The binder covered a mixed surface on an alanine acetyltransferase from Paenibacillaceae: an N-terminal strand, the loops beside it, and one face of a helix bearing both charged and aromatic side chains. The binder was a 124-residue nanobody, numbered here sequentially along the chain rather than by an antibody scheme. Nothing below was measured; every structure and every effect on binding was computed.

Target sequence: MQMLDQRVYVRFPEEADAEQLTGMFKRNREFFEKFSPTNPDEFYTEEQQLQMIKKSNADRAEDRKYDFIVCHMADDRIIGNVGLSFVVRGPLQCCMIGYCLDQDYNGKGYMTEAVKQVVRYAFEELKFHRITGEASPRNPGSMRVLENAGFHKEGIAQSNVKINGVWEDHQVLAIINPSERS

Starting nanobody: QVQLQESGGGLVQAGGSLRLSCAASGRTSSISTTGWFRQAPGKEREFVAAILRSGDSTYDADSVKGRFAISRDNAKNTVYLQMNSLKPEDTAVYYCAASRSIAGYRRAEDYDYWGQGTQVTVSS

Co-folded model of the target and the binder:
Amino acid sequence: MQMLDQRVYVRFPEEADAEQLTGMFKRNREFFEKFSPTNPDEFYTEEQQLQMIKKSNADRAEDRKYDFIVCHMADDRIIGNVGLSFVVRGPLQCCMIGYCLDQDYNGKGYMTEAVKQVVRYAFEELKFHRITGEASPRNPGSMRVLENAGFHKEGIAQSNVKINGVWEDHQVLAIINPSERS
Amino acid sequence: QVQLQESGGGLVQAGGSLRLSCAASGRTSSISTTGWFRQAPGKEREFVAAILRSGDSTYDADSVKGRFAISRDNAKNTVYLQMNSLKPEDTAVYYCAASRSIAGYRRAEDYDYWGQGTQVTVSS
Repeated sequence: MQMLDQRVYVRFPEEADAEQLTGMFKRNREFFEKFSPTNPDEFYTEEQQLQMIKKSNADRAEDRKYDFIVCHMADDRIIGNVGLSFVVRGPLQCCMIGYCLDQDYNGKGYMTEAVKQVVRYAFEELKFHRITGEASPRNPGSMRVLENAGFHKEGIAQSNVKINGVWEDHQVLAIINPSERS
Repeated sequence: QVQLQESGGGLVQAGGSLRLSCAASGRTSSISTTGWFRQAPGKEREFVAAILRSGDSTYDADSVKGRFAISRDNAKNTVYLQMNSLKPEDTAVYYCAASRSIAGYRRAEDYDYWGQGTQVTVSS
């Protein structure tokens, strides 16, 4: 994967990012709530975003969760995030990927590029064997991101997540570390 | 934009030591990974060592493991390469490189910014 051809990059969040992250979440609140559980109003404050960044750094140090911000290459603007959660080691060596993208950057393949970078880091540096993702059938764009990044479908998680009062099915997808197959 | 300036190269006898420095300026807060590469005449540029911004994750090429150590001083925005037990085969131009991305560190194409290089010559 060559940096010269990429339009986005991923990095760990820093405390100075709190203001931009707050702004991104505020302007995308209605869009993100269509397909995800709602956040409390406090989530949309700079103070809460700063605390979440501090927790993110602590969780990473303990191998519990890995949060990445997605930045636009041309101007370093924060345009989204990707997370690796539900980390399980031992014989499983697995985690689950989730992500969101600023609606102004949809439809350009940016999140696919970011997911590929996070998957590369997860396999090469964190030594995960397997990464899963779950996508709502109501959000085919999110499913397409995972498929374009090399994830394959593994079935339907029935009644998986309660969103706006309704339990919804999710498509389960996964990707396997090619250096550890067989 | 980020600018990188190497220093500390020179001529040293086999078995000796040098410390290279890579001072970063500009938007240094955007740097996630800093690495050292080297290129001997007629050879491809090769990975030597890398350090993540956290400071606790470092990586070395097998050819230098146990002899070279990468470190950083965040207050000075400077990354160091301590080179001990130098051998004639370590003779090369050493390049500092930096990446905004956390993805990858071993390949030259993983890096966005490059210094001009500093010559290290190890005489027998």

At the start, CDR3 made most of the contacts, running from the target's M73–D76 loop across strand residues Y9–R11 to the helix carrying R120, Y121 and E125. CDR2 reached the target's E14 and E125, and CDR1 its D76. Each variant was built on, and compared with, the best design up to that point, called the template.

Relative to the template, S32P in CDR1 was predicted to disfavor complex formation. S32 had only grazed the target's R11, and the proline variant could not be placed reliably on the target. So faint a contact hardly explained this; proline, which restricts the backbone and lacks an amide hydrogen, may have distorted the loop.

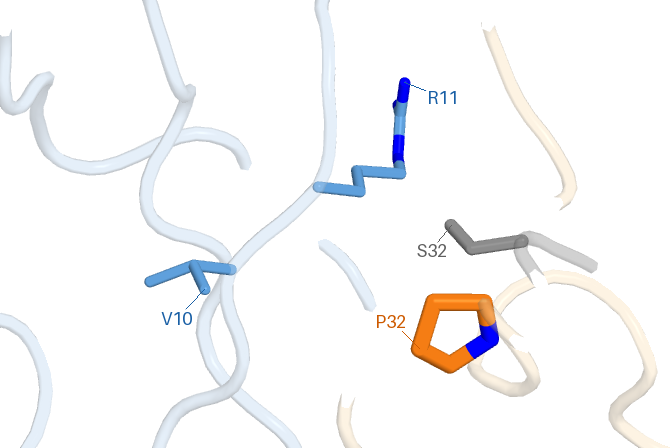
S32P near target V10 and R11, with the old side chain in gray, the new one in orange and target residues in blue. The close-ups each come from a single predicted structure, whose polar contacts are dashed; some don't hold up in repeat predictions, and the text doesn't count them.

All told, the L52A variant was predicted to bind about as well as the template. L52, in CDR2, had brushed the target's Y121, while alanine made no lasting contact. The leucine apparently contributed little there, and the template was kept.

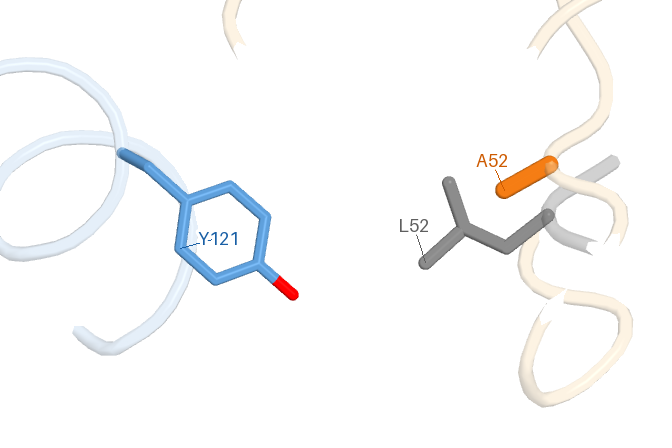
L52A beside target Y121.

Under S101T in CDR3, predicted affinity held steady. Serine had rested against the target's Y9; threonine instead hydrogen-bonded to the target's V10 backbone and to Q117. The exchange seemed roughly even, and S101 stayed.

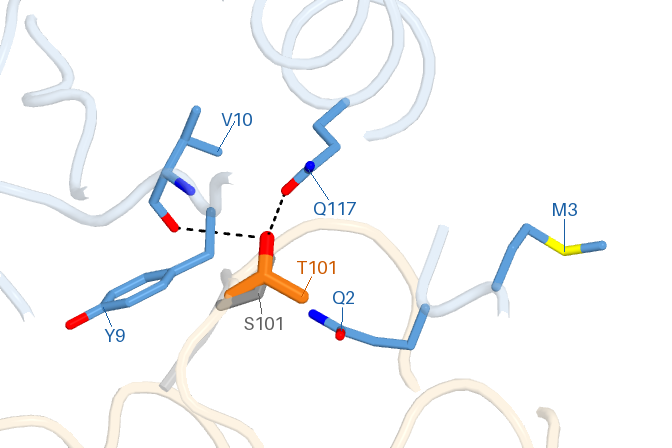
S101T with target Q2, M3, Y9, V10 and Q117.

With R53K and S54V together in CDR2, the modelled interface was better than the template's. K53 kept arginine's salt bridge to the target's E14 and also lay against that residue. S54 had made no persistent contact, whereas V54 offered a small nonpolar surface to the target's F12 and E14. Elsewhere, binder Y59 gained a hydrogen bond to target Y121, and binder R106 a salt bridge to target E125. Added packing with the charge pair preserved was a plausible cause, though neither substitution could be credited alone. Both entered the template.

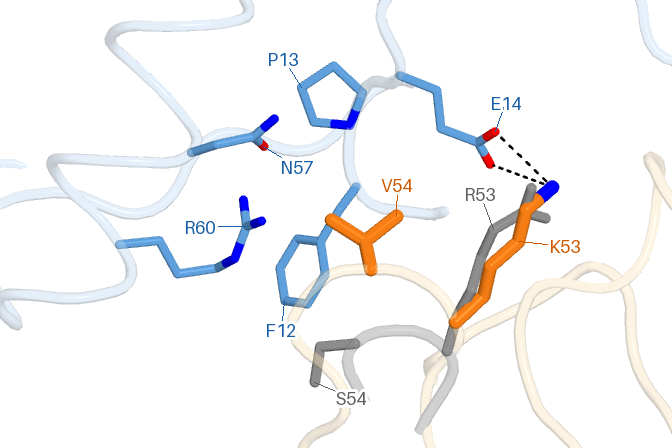
R53K and S54V with target F12, P13, E14, N57 and R60.

The variant carrying G104E and R106Y in CDR3 was expected to lose a great deal of affinity. G104 had sat just within reach of the target's R120, and R106 had paired with its E125; the variant had no dependable binding position. Tyrosine removed a complementary charge, and glutamate may have crowded a spot suited to glycine, but the two effects could not be separated.

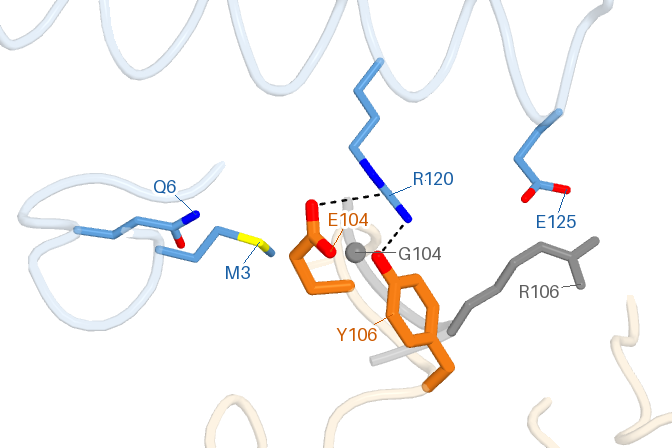
G104E and R106Y with target M3, Q6, R120 and E125.

Grafting R106E alone onto the template greatly loosened its predicted grip. The salt bridge to the target's E125 gave way to two carboxylates close together, and binder K53 lost its packing against target E14. Repulsion was a likely contributor, and both variants at 106 were consistent with a need for positive charge opposite E125.

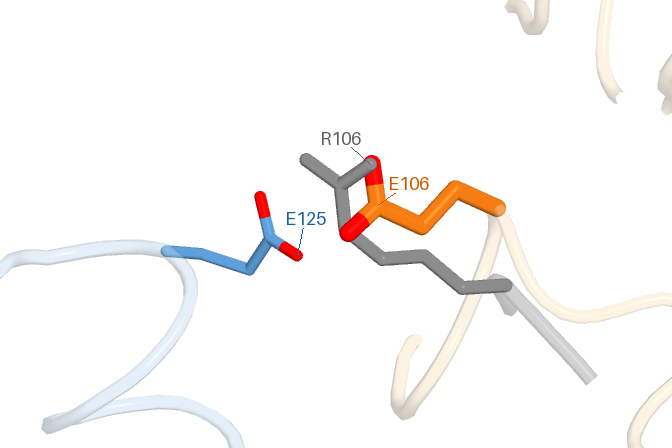
R106E opposite target E125.

Relative to the template, R100Y in CDR3 seemed to disfavor complex formation in the model. Arginine had lain against the target's Y9 and M73, hydrogen-bonded to the M73 backbone and formed a salt bridge with D76. Tyrosine preserved only the packing. In CDR1, R27 and S30 picked up hydrogen bonds to the same target loop, but CDR2 lost contacts with target E14 and Y121. Bulk alone apparently could not replace arginine's polar interactions.

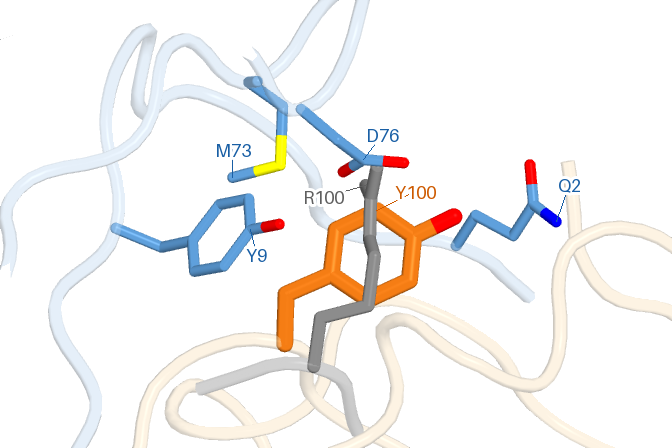
R100Y with target Q2, Y9, M73 and D76.

All told, the R100T variant was predicted to bind far more weakly, and no trustworthy arrangement of the complex emerged. Threonine is uncharged and much shorter than arginine, so it probably could supply neither the bridge to the target's D76 nor the packing that tyrosine had retained.

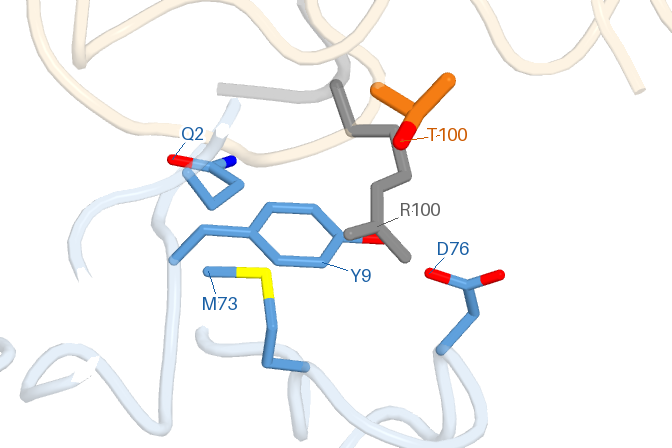
R100T, overlaid on the template's pose, with target Q2, Y9, M73 and D76.

Under S101T, now on the template with the altered CDR2, predicted affinity again held steady. Serine here already hydrogen-bonded to the target's V10 backbone. Threonine kept that bond, added one to target Q117, and leaned on target M3 instead of Y9. Binder E109 gained contact with target Q2, while CDR2 lost contacts with target E14 and Y121. Gains and losses appeared to cancel, and serine remained.

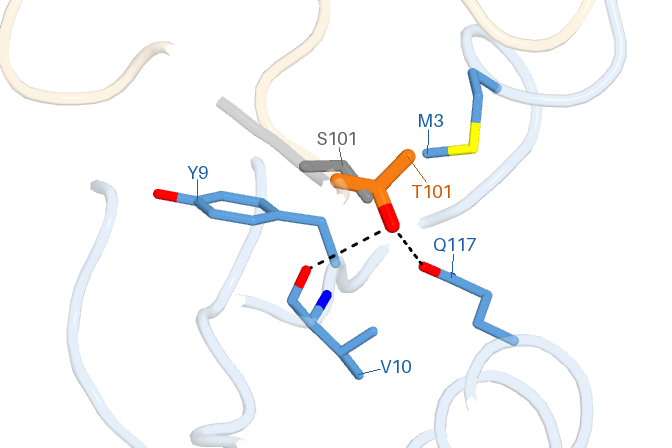
S101T with target M3, Y9, V10 and Q117.

With I102S in CDR3, the modelled interface was far better than the template's. Isoleucine had pressed against the target's V10, R11, F12 and F68, and shared a backbone-to-backbone hydrogen bond with V10. Serine kept that bond and the contacts with R11 and F12, and added a hydrogen bond to the F12 backbone. Neighboring binder residue A103 exchanged its contact with target Q117 for one with Y121 and a backbone hydrogen bond to R120. The binder's S101 lost its packing against target Y9, and its Y59 the bond to target Y121. Despite the hydrophobic surroundings, a small hydroxyl seemed to suit this spot, perhaps by satisfying an exposed backbone group and letting the loop settle. I102S was carried forward.

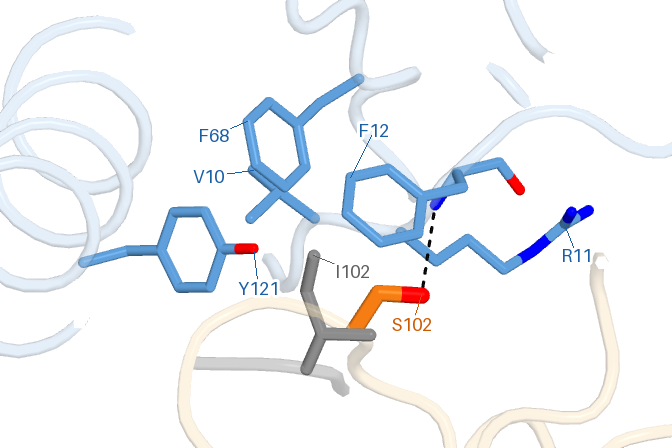
I102S with target V10, R11, F12, F68 and Y121.

The K53P variant was expected to lose much of the template's affinity. Proline gave up both the salt bridge and the packing with the target's E14, and binder V54 came away from target F12. Since arginine and lysine had both paired with E14, the missing charge was a likely cause, possibly compounded by a constrained CDR2 backbone.

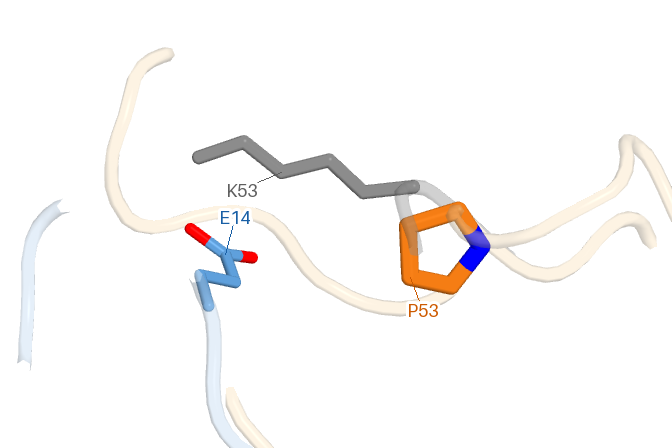
K53P beside target E14.

Grafting V54Y onto the template loosened its predicted grip. Valine had touched both F12 and E14 of the target, whereas tyrosine touched only E14. The large ring presumably could not tuck in where the compact branched side chain had.

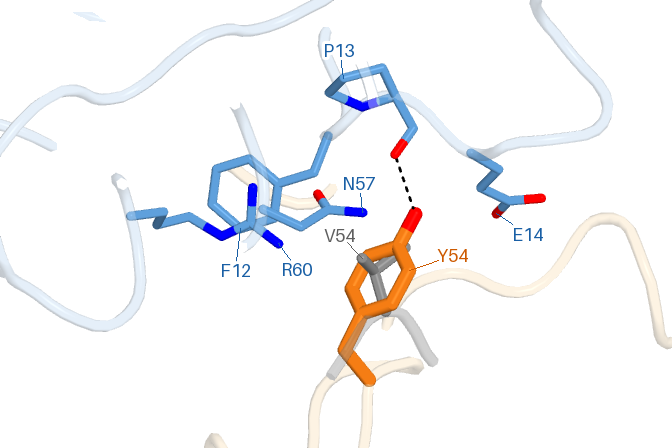
V54Y with target F12, P13, E14, N57 and R60.

Relative to the template, R100G was predicted to strongly disfavor complex formation. With no side chain to reach the target's Y9, M73 or D76, the variant found no reliable placement. This echoed threonine and suggested that both length and charge mattered at 100.

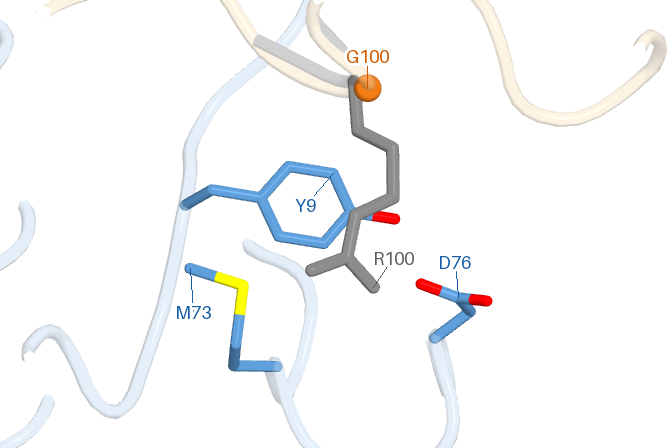
R100G, overlaid on the template's pose, with target Y9, M73 and D76.

All told, the Y105I variant was predicted to bind more strongly. Tyrosine at this CDR3 position had lain against the target's E125 alone; isoleucine met both Y121 and E125. Binder Y59 regained its hydrogen bond to target Y121 and its packing against E125, although binder V54 lost target F12 and binder A103 its bond to target R120. A smaller aliphatic group may have fitted the helix face more closely and left room for Y59. Y105I joined the template.

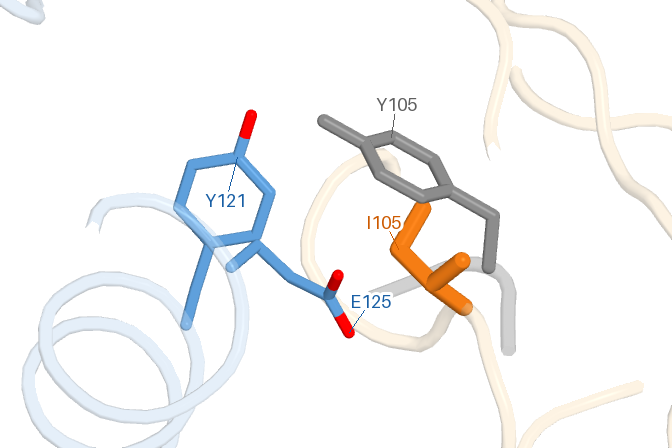
Y105I with target Y121 and E125.

Under S29G and S32I together in CDR1, predicted affinity went down. Neither serine nor glycine at 29 held a contact, while I32 rested against the target's R11, which serine had only grazed. The contacts did not explain the decline, and it could not be assigned to either substitution.

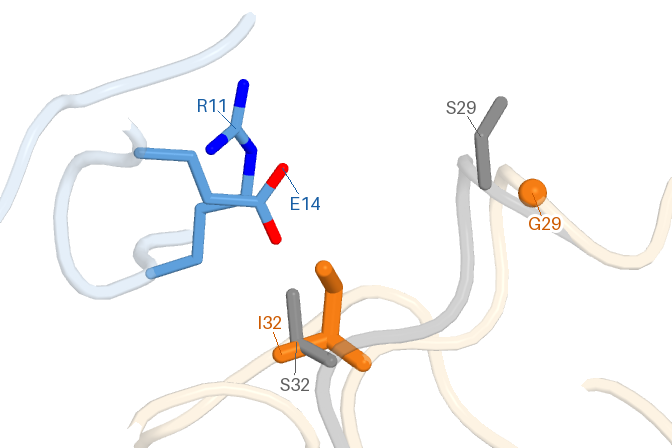
S29G and S32I with target R11 and E14.

The best design overall carried R53K, S54V, I102S and Y105I. Its predicted binding was far better than that of the starting nanobody, and its interface was modelled with confidence.

Final nanobody: QVQLQESGGGLVQAGGSLRLSCAASGRTSSISTTGWFRQAPGKEREFVAAILKVGDSTYDADSVKGRFAISRDNAKNTVYLQMNSLKPEDTAVYYCAASRSSAGIRRAEDYDYWGQGTQVTVSS

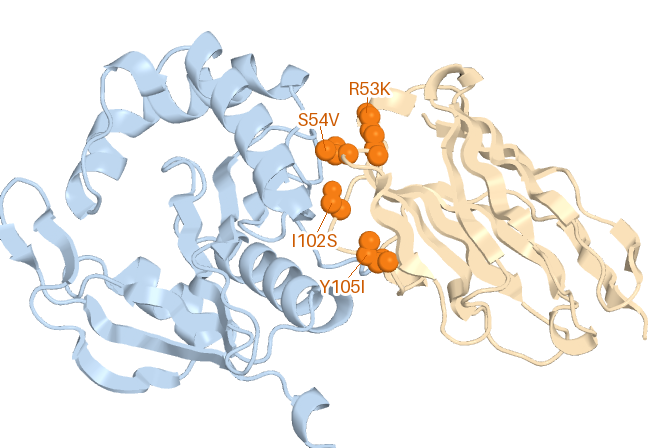
The whole final complex, with the target in pale blue, the binder in pale orange and side chains that differ from the start as orange spheres.

For this target, the predictions favored positive binder residues facing its acidic ones: arginine at 100 for D76, with the length to lie along Y9 and M73; lysine or arginine at 53 for E14; and arginine at 106 for E125. Binder R107 and D110 also paired with target E124 and R120, respectively, though neither was varied. Between the charged anchors, compact side chains were preferred: serine at 102 for bonding to the target's V10–F12 backbone, isoleucine at 105 against its Y121 and E125, and valine rather than tyrosine at 54. Position 101 accepted serine or threonine, and 52 tolerated alanine in the starting design. The predictions argued against short or uncharged residues at 100, an acid at 106, proline at 32 or 53, and the pairs G104E with R106Y and S29G with S32I.